# Designing a minibinder against a Halobacteriales ADP-ribose pyrophosphatase

How do you cover a greasy surface that has charges scattered through it? That is the problem this site on ADP-ribose pyrophosphatase from Halobacteriales poses. Aromatic rings and exposed backbone lie among arginines and acidic side chains, and burying a polar group costs energy unless it finds a partner. Every structure and binding effect here is computed, and nothing is measured.

The target sequence, possibly one domain of the enzyme: MSLPERSRADVEDALADLAAEYGEFETVERETSLPLSAYRSAVERFEAGRVGGASAWLTDGAGAVLLVRRNGGDAWTDPGDTQRPGEALPETAQRAVADQTGLTADLTGVVQARVFEYTPTARDRPAVTVLTVVFAGTAAGDPHPRPDDDAAWWATPPDRVGYEDMRSFPFPSSRT

Our starting minibinder, 63 residues long: MIAKVSFDGQEFEVDVDGNATLEEILKKVLIYVQNYYFLPDVTVDDLYEMLSAGDKELEFEPN

This is the structural model for those sequences.
């Protein structure tokens, strides 16, 4: 199978597994051209068995959302990371939460899946399909981020957010 | 001042000093690109290359 067929098949399998475990969720698809170096890095990650990455949209018992600021950034975002080789997407999200906040995520659903199709600027190379997932779930406790980073519970979205789509994310679970 | 960088239909806004260089602006934008696309290997030079190719836009607005 070609790289486009293999990477798309792996992403479709991952989406089916997520739907089976967490139920139906919004999926958005985007195509983008990358510089050759970034395209090669994306292909290399796929060849290492990585489908993409994951983050977590977590609430506490009061409905506040757990957000972080890292690497000198001035905006709050959901904790997330790329997969390590052999890591399942839920494990990626749970690891990112633990590493960035010190808390344990209990994943309960998916807020959004993003399917990216990457090509280099020139169209003489095959596309690679990559998946990113924003999981829904819960966590509790006081976060303790790494030195020089921040983590906090937010009752409403902050003024500065890591990407515009997150302004429209619901709180991640129904409250009974 | 707000600098807006559009990248493939996604807009990233950063609050910058009125004297900020393009490099300083792109360093702030880079964090959001890496997080949204999960592309940890993208660099400031990659962002420069994309802007030079005309695939992306940079806009400024008062705060």
């Amino acid at each position: 199978m070609s790289l486009p067929e293999r990477s798309r098949a792996d992403v479709e399998d991952a989406l089916a597994d997520l739907a089976a475990e967490y139920g139906e969720f919004e999926t958005v698809e985007r195509e983008t051209s990358l510089p050759l170096s970034a395209y090669r890095s994306a292909v290399e990650r796929f060849e290492a068995g990585r489908v993409g990455g994951a983050s977590a949209w977590l609430t506490d018992g009061a409905g506040a959302v757990l957000l972080v600021r890292r690497n000198g950034g001035d905006a709050w975002t959901d904790p997330g990371d790329t997969q390590r080789p052999g890591e399942a997407l839920p494990e990626t999200a749970q690891r990112a939460v633990a590493d960035q906040t010190g808390l344990t995520a209990d994943l309960t659903g998916v807020v959004q899946a993003r399917v990216f199709e990457y090509t280099p600027t020139a169209r003489d190379r095959p596309a690679v399909t990559v998946l990113t997932v924003v999981f829904a779930g819960t966590a509790a406790g006081d976060p303790h981020p790494r030195p020089d980073d921040d983590a906090a519970w937010w009752a409403t979205p902050p003024d500065r957010v890591g990407y515009e789509d997150m302004r429209s994310f619901p709180f991640p679970s129904s409250r009974t | 001042m707000i600098a807006k960088v559009s990248f493939d239909g996604q807009e990233f806004e950063v609050d910058v000093d009125g004297n900020a260089t393009l490099e300083e602006i792109l360093k702030k934008v880079l964090i959001y690109v890496q997080n949204y696309y999960f592309l940890p290997d993208v660099t400031v030079d990659d962002l420069y290359e994309m802007l030079s190719a005309g695939d992306k836009e940079l806009e400024f607005e008062p705060n």

Each design is made from, and compared with, the best so far, which we call the parent sequence. Substitutions are always in the binder.

Design 1. We begin with I to V at position 31, in the first helix, where isoleucine rests against target N71. The substitution is predicted to be neutral, and the parent sequence stays. Valine only grazes target R70, N71 and G73, so the lost packing probably contributes little.

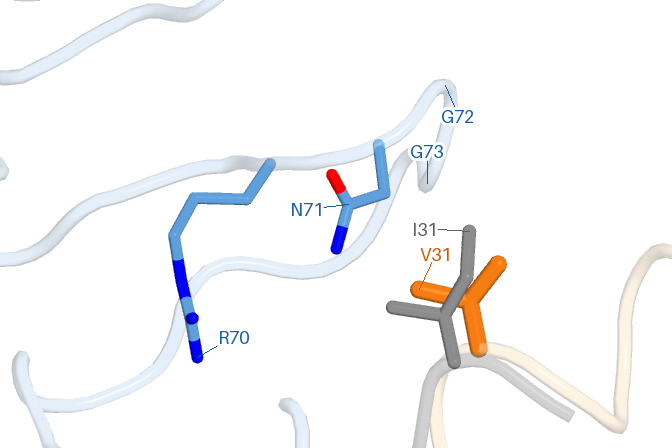
I to V at position 31 near target R70, N71 and G73, with the old side chain gray, the new one orange and target residues blue. These views use one predicted model apiece and draw its polar contacts as dashes; the description keeps to bonds found in a majority of the models.

Design 2. Here we combine F to Y at position 38, D to Q at position 41 and E to R at position 49. Loop residue F38 lies against target G53, T82 and T132, D41 forms a salt bridge with target R45, and E49 touches target P35. Predicted affinity falls, and we keep none of them. The variant cannot be placed reliably on the target. Burying a hydroxyl or losing the salt bridge could be costly, but we cannot separate the causes.

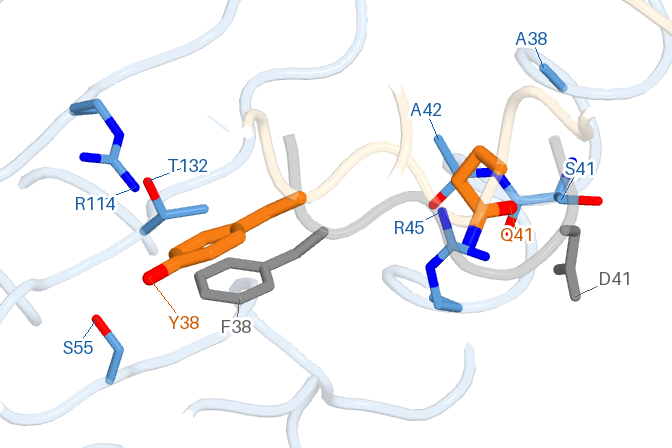
F to Y at position 38 and D to Q at position 41, overlaid on the parent's pose near target S41, R45 and T132.

Design 3. Next is I to T at position 2, in the first strand, where isoleucine leans on target R160. This is predicted to boost binding and becomes the parent sequence. Threonine keeps the contact, and binder E13 no longer sits close to the like charge of target E164. A small polar side chain may be a better neighbor for arginine, though the benefit could be indirect.

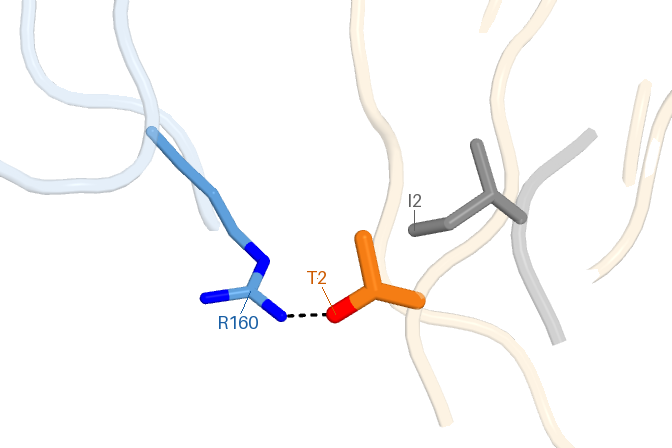
I to T at position 2, beside target R160.

Design 4. Now take T to Y at position 2, I to S at position 31 and F to T at position 38. The threonine meets target R160, the isoleucine skims N71, and the phenylalanine covers G53 through S55, G80 and T132. The result is a predicted loss, so all are dropped. The new tyrosine and serine scarcely reach the target. Binder T38 hydrogen-bonds to target T132 but covers less surface than the ring, one plausible cause.

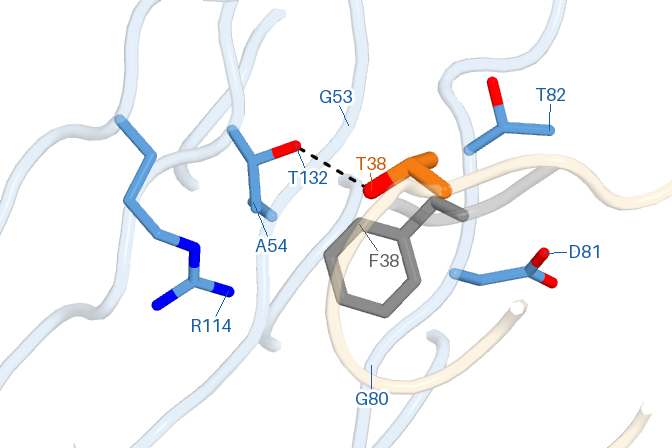
F to T at position 38, among target G53, G80, T82 and T132.

Design 5. We try E to L at position 13, in the second strand, where glutamate just brushes target D159. It is expected to reduce affinity and is set aside. Leucine makes only glancing contact with target D74 and R160, while binder Y32 loses its packing on target Y163. Perhaps we have added a greasy group with nothing to lie against.

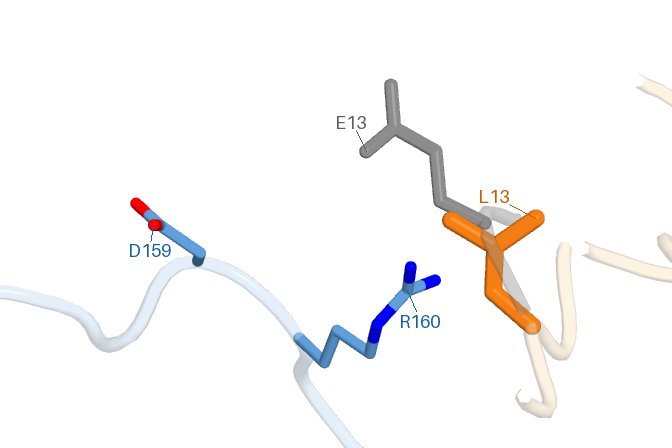
E to L at position 13, near target D159 and R160.

Design 6. Consider Y to N at position 36, a first-helix residue nestled against target R114, F116 and Y163. The substitution is predicted to be deleterious, and tyrosine stays. Asparagine hydrogen-bonds to the backbone of target G162 and still touches Y163, but gives up R114 and F116. A small amide probably cannot replace a ring among these broad, flat side chains.

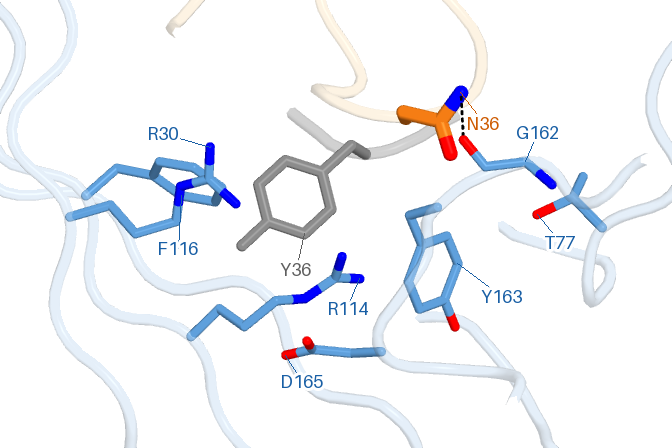
Y to N at position 36, with target R114, F116, G162 and Y163.

Design 7. This one joins D to S at position 8, E to L at position 13 and N to Q at position 35. Loop residue D8 bonds with target R30 and T32, E13 skims target D159, and helix residue N35 lies on target T77 and G162. Predicted affinity rises, and all three enter the parent sequence. The binder shifts: its S8 keeps a hydrogen bond to target T32, its L13 settles on E164, and its longer Q35 reaches R70 and the D78 backbone. Binder Q10 also gains hydrogen bonds to the backbone of target E164 and D165. Leucine alone gave a predicted loss, so the gain seems to depend on one or both accompanying substitutions.

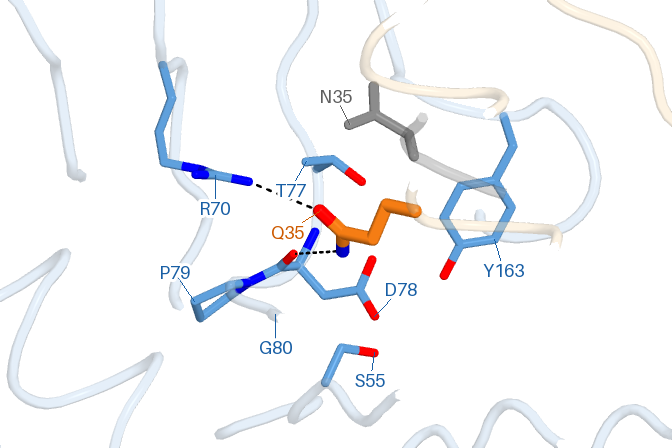
N to Q at position 35, with target R70, T77, D78 and G80.

Design 8. We turn to E to I at position 49, in the second helix, where glutamate rests on target P35. There is a large predicted loss, so glutamate stays. Isoleucine still touches P35, and the contacts do not explain the result. A β-branched, nonpolar residue may simply suit this helix less well.

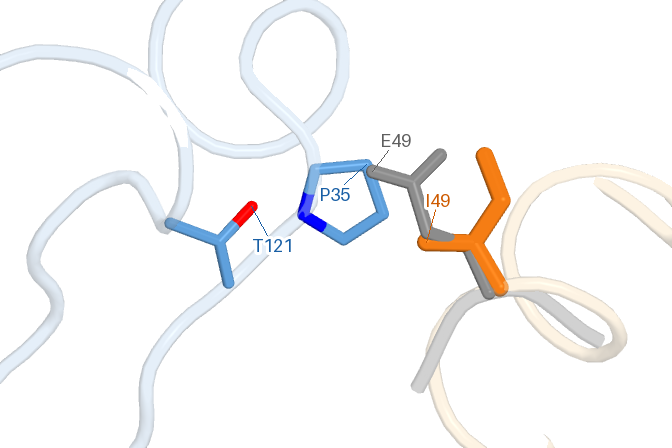
E to I at position 49, near target P35 and T121.

Design 9. Farther along that helix comes A to S at position 53, where alanine is at the edge of contact with target T121. Predicted affinity is essentially unchanged, and we retain alanine. Serine is just as peripheral, suggesting that a small side chain here has little to do.

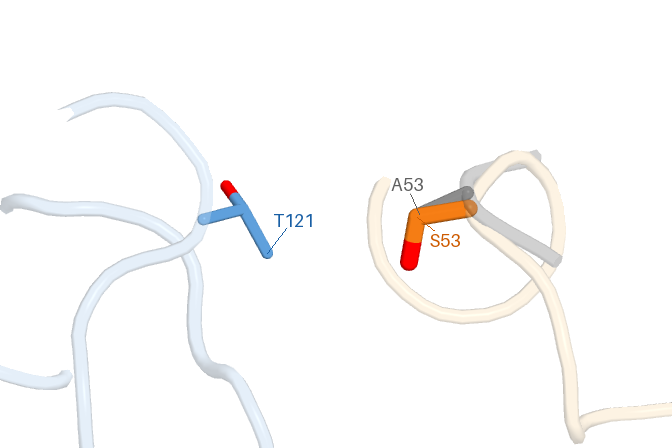
A to S at position 53, beside target T121.

Design 10. We combine L to A at position 39, P to L at position 40 and A to L at position 53. In the loop, L39 sits against target L34 and Y118, and P40 against R45 and T82, while helix residue A53 grazes target T121. Predicted affinity falls sharply, and nothing carries forward. Binder A39 hardly makes contact, L40 takes over target L34 and Y118, and L53 meets T121. Removing the proline and shortening its neighbor may distort the loop, even though the hydrophobic patch stays covered.

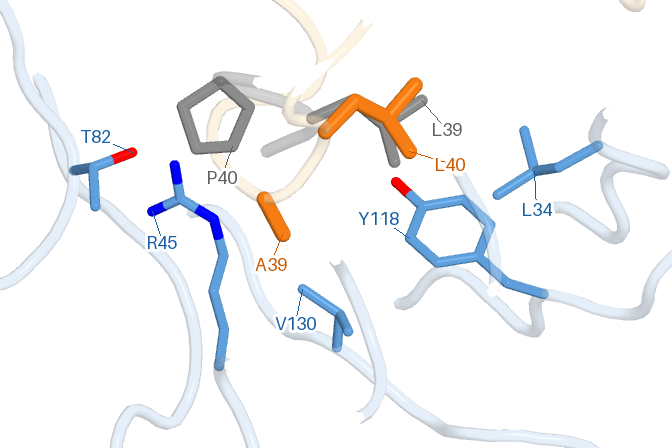
L to A at position 39 and P to L at position 40, with target L34, R45, T82 and Y118.

Design 11. Now for F to I at position 12, where the second strand sets a ring against target Y163. This is predicted to diminish binding greatly, so phenylalanine stays. Isoleucine finds no lasting contact, and binder Q10 and E11 lose hydrogen bonds to the backbone of target D165 and E164, respectively. The ring probably helps hold this stretch of strand in place.

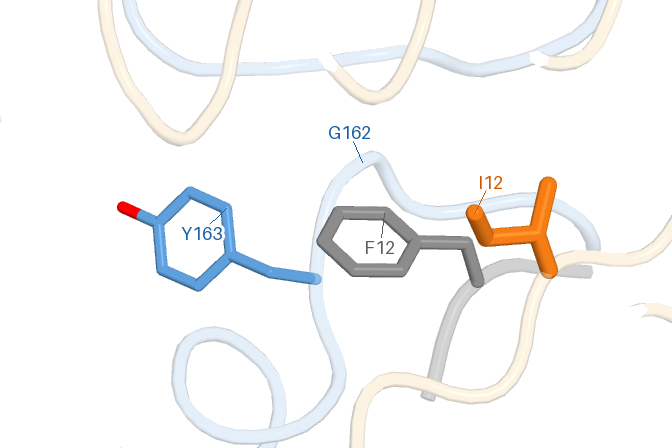
F to I at position 12, near target G162 and Y163.

Design 12. Here we have F to T at position 12, F to T at position 38 and P to H at position 40. Binder F12 touches target Y163, F38 now lies among target R45, R50 through G52, T82 and V130, and P40 meets R45 and T82. The combination is predicted to be strongly deleterious and is discarded. The pose moves, binder T12 has no stable partner, T38 hydrogen-bonds to target T82 and T132, and H40 meets D81. Losing the ring at position 12 might suffice to explain this, so the loop's share is uncertain.

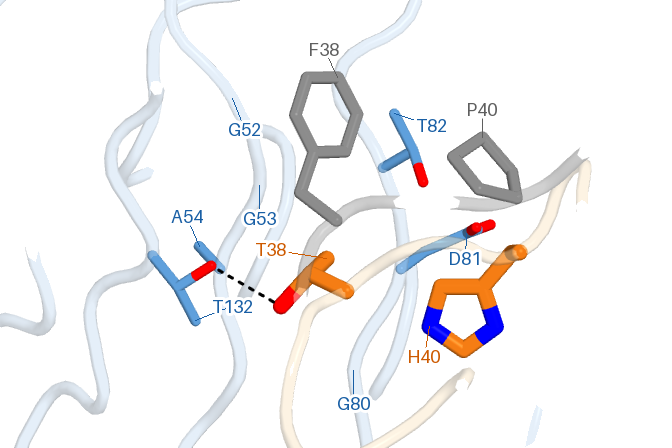
F to T at position 38 and P to H at position 40, with target G53, D81, T82 and T132.

Design 13. Next come Y to F at position 36, F to T at position 38 and A to H at position 53. The tyrosine contacts target R114, F116 and Y163, the phenylalanine occupies its site between R45 and V130, and the alanine skims T121. Together they are expected to reduce affinity, and the parent sequence stands. Binder F36 preserves the ring's packing, and H53 makes no consistent contact. Binder T38 hydrogen-bonds to target T132 but abandons most of the old packing, making it a likely, though unproven, cause.

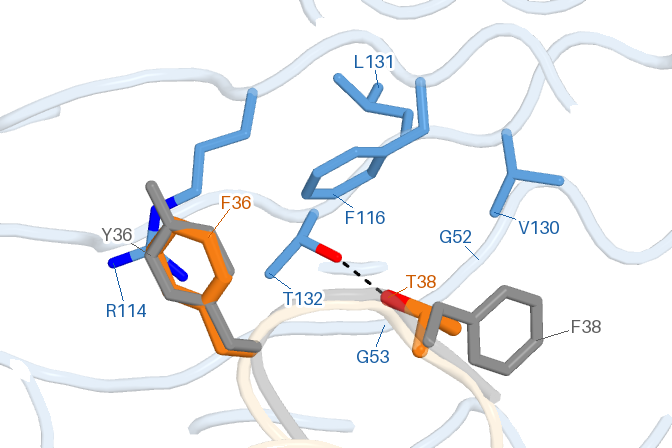
Y to F at position 36 and F to T at position 38, with target G52, R114, F116 and T132.

Design 14. We take Q to W at position 10, D to K at position 15 and L to D at position 39. Binder Q10 hydrogen-bonds to target E164 and D165, D15 pairs with target R160, and L39 lies on target L34 and Y118. We see a large predicted loss and keep none. No dependable pose emerges. Each substitution could be at fault: tryptophan lacks glutamine's amide, lysine would repel arginine, and aspartate brings charge to a greasy patch.

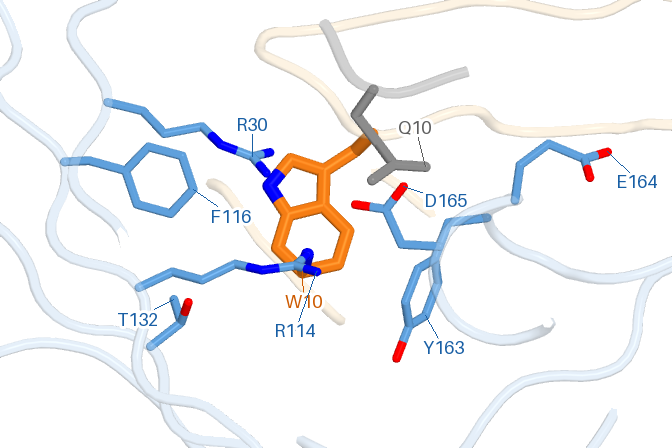
Q to W at position 10, with target Y163, E164 and D165.

Design 15. Consider S to T at position 6, a first-strand residue with no persistent target contact. The substitution is predicted to be beneficial, giving us a new parent sequence. Threonine does not engage the target either, but binder S8 and E57 now lie against target T32, and binder D55 hydrogen-bonds to target T121. Threonine favors strands, so it may act by steadying the binder's sheet.

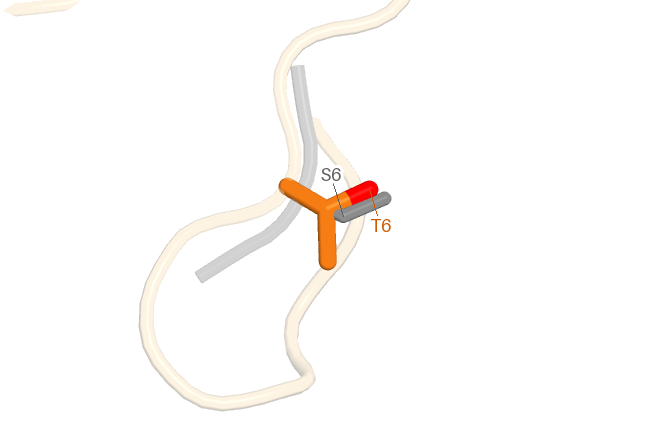
S to T at position 6, with no target residue near enough to draw.

Design 16. We combine F to R at position 12, D to N at position 15 and L to F at position 39. The old residues contact target Y163, R160, and the L34 and Y118 patch, respectively. Predicted affinity falls steeply, and the parent sequence is kept. Binder R12 hydrogen-bonds to the backbone of target V161, N15 gives up the salt bridge, and F39 keeps leucine's partners. The missing ring at position 12 and the lost charge pair are the likelier causes.

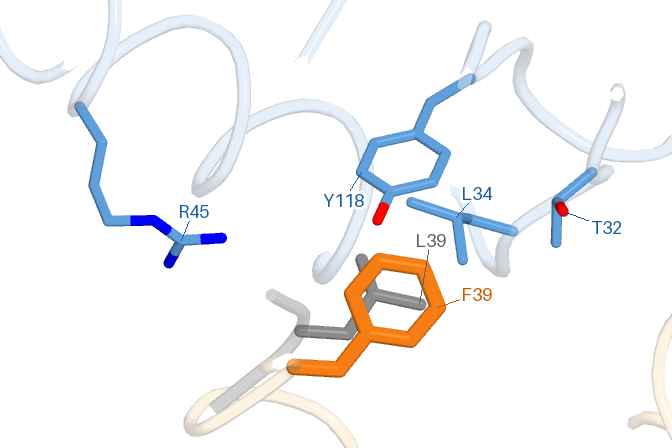
L to F at position 39, with target L34, R45 and Y118.

Design 15 is the best overall, with a confidently modelled interface and a large predicted gain over the start. It carries T at positions 2 and 6, S at 8, L at 13 and Q at 35.

Its sequence: MTAKVTFSGQEFLVDVDGNATLEEILKKVLIYVQQYYFLPDVTVDDLYEMLSAGDKELEFEPN

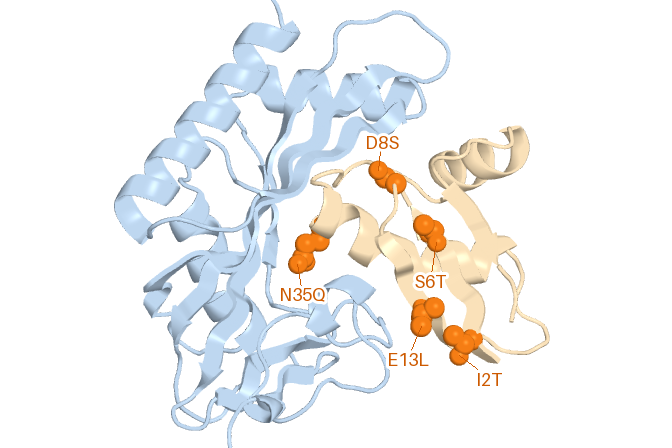
The final complex, with the target pale blue, the binder pale orange and side chains that differ from the start as orange spheres.

So what does this target want? The predictions favor aromatic rings at binder position 12, against target Y163, and at position 36, against target R114, F116 and Y163. They also favor keeping the binder's F38, L39 and P40 loop, which covers target L34, T82, Y118 and V130, although those residues are only ever changed in combinations.

Around these anchors, the favored binder offers matched polar groups: Q10 and the E11 backbone toward target E164 and D165, D15 and T2 toward target R160, and D41 toward target R45. Binder S8, L13 and Q35 are favored as a set, and threonine is preferred at position 6, away from direct contact. Positions 31 and 53 tolerate the conservative substitutions tried. The predictions argue against trading the anchoring rings for smaller or polar side chains, even when a new hydrogen bond appears, and against adding hydrophobic residues on their own at the rim, as with leucine at position 13 or isoleucine at position 49.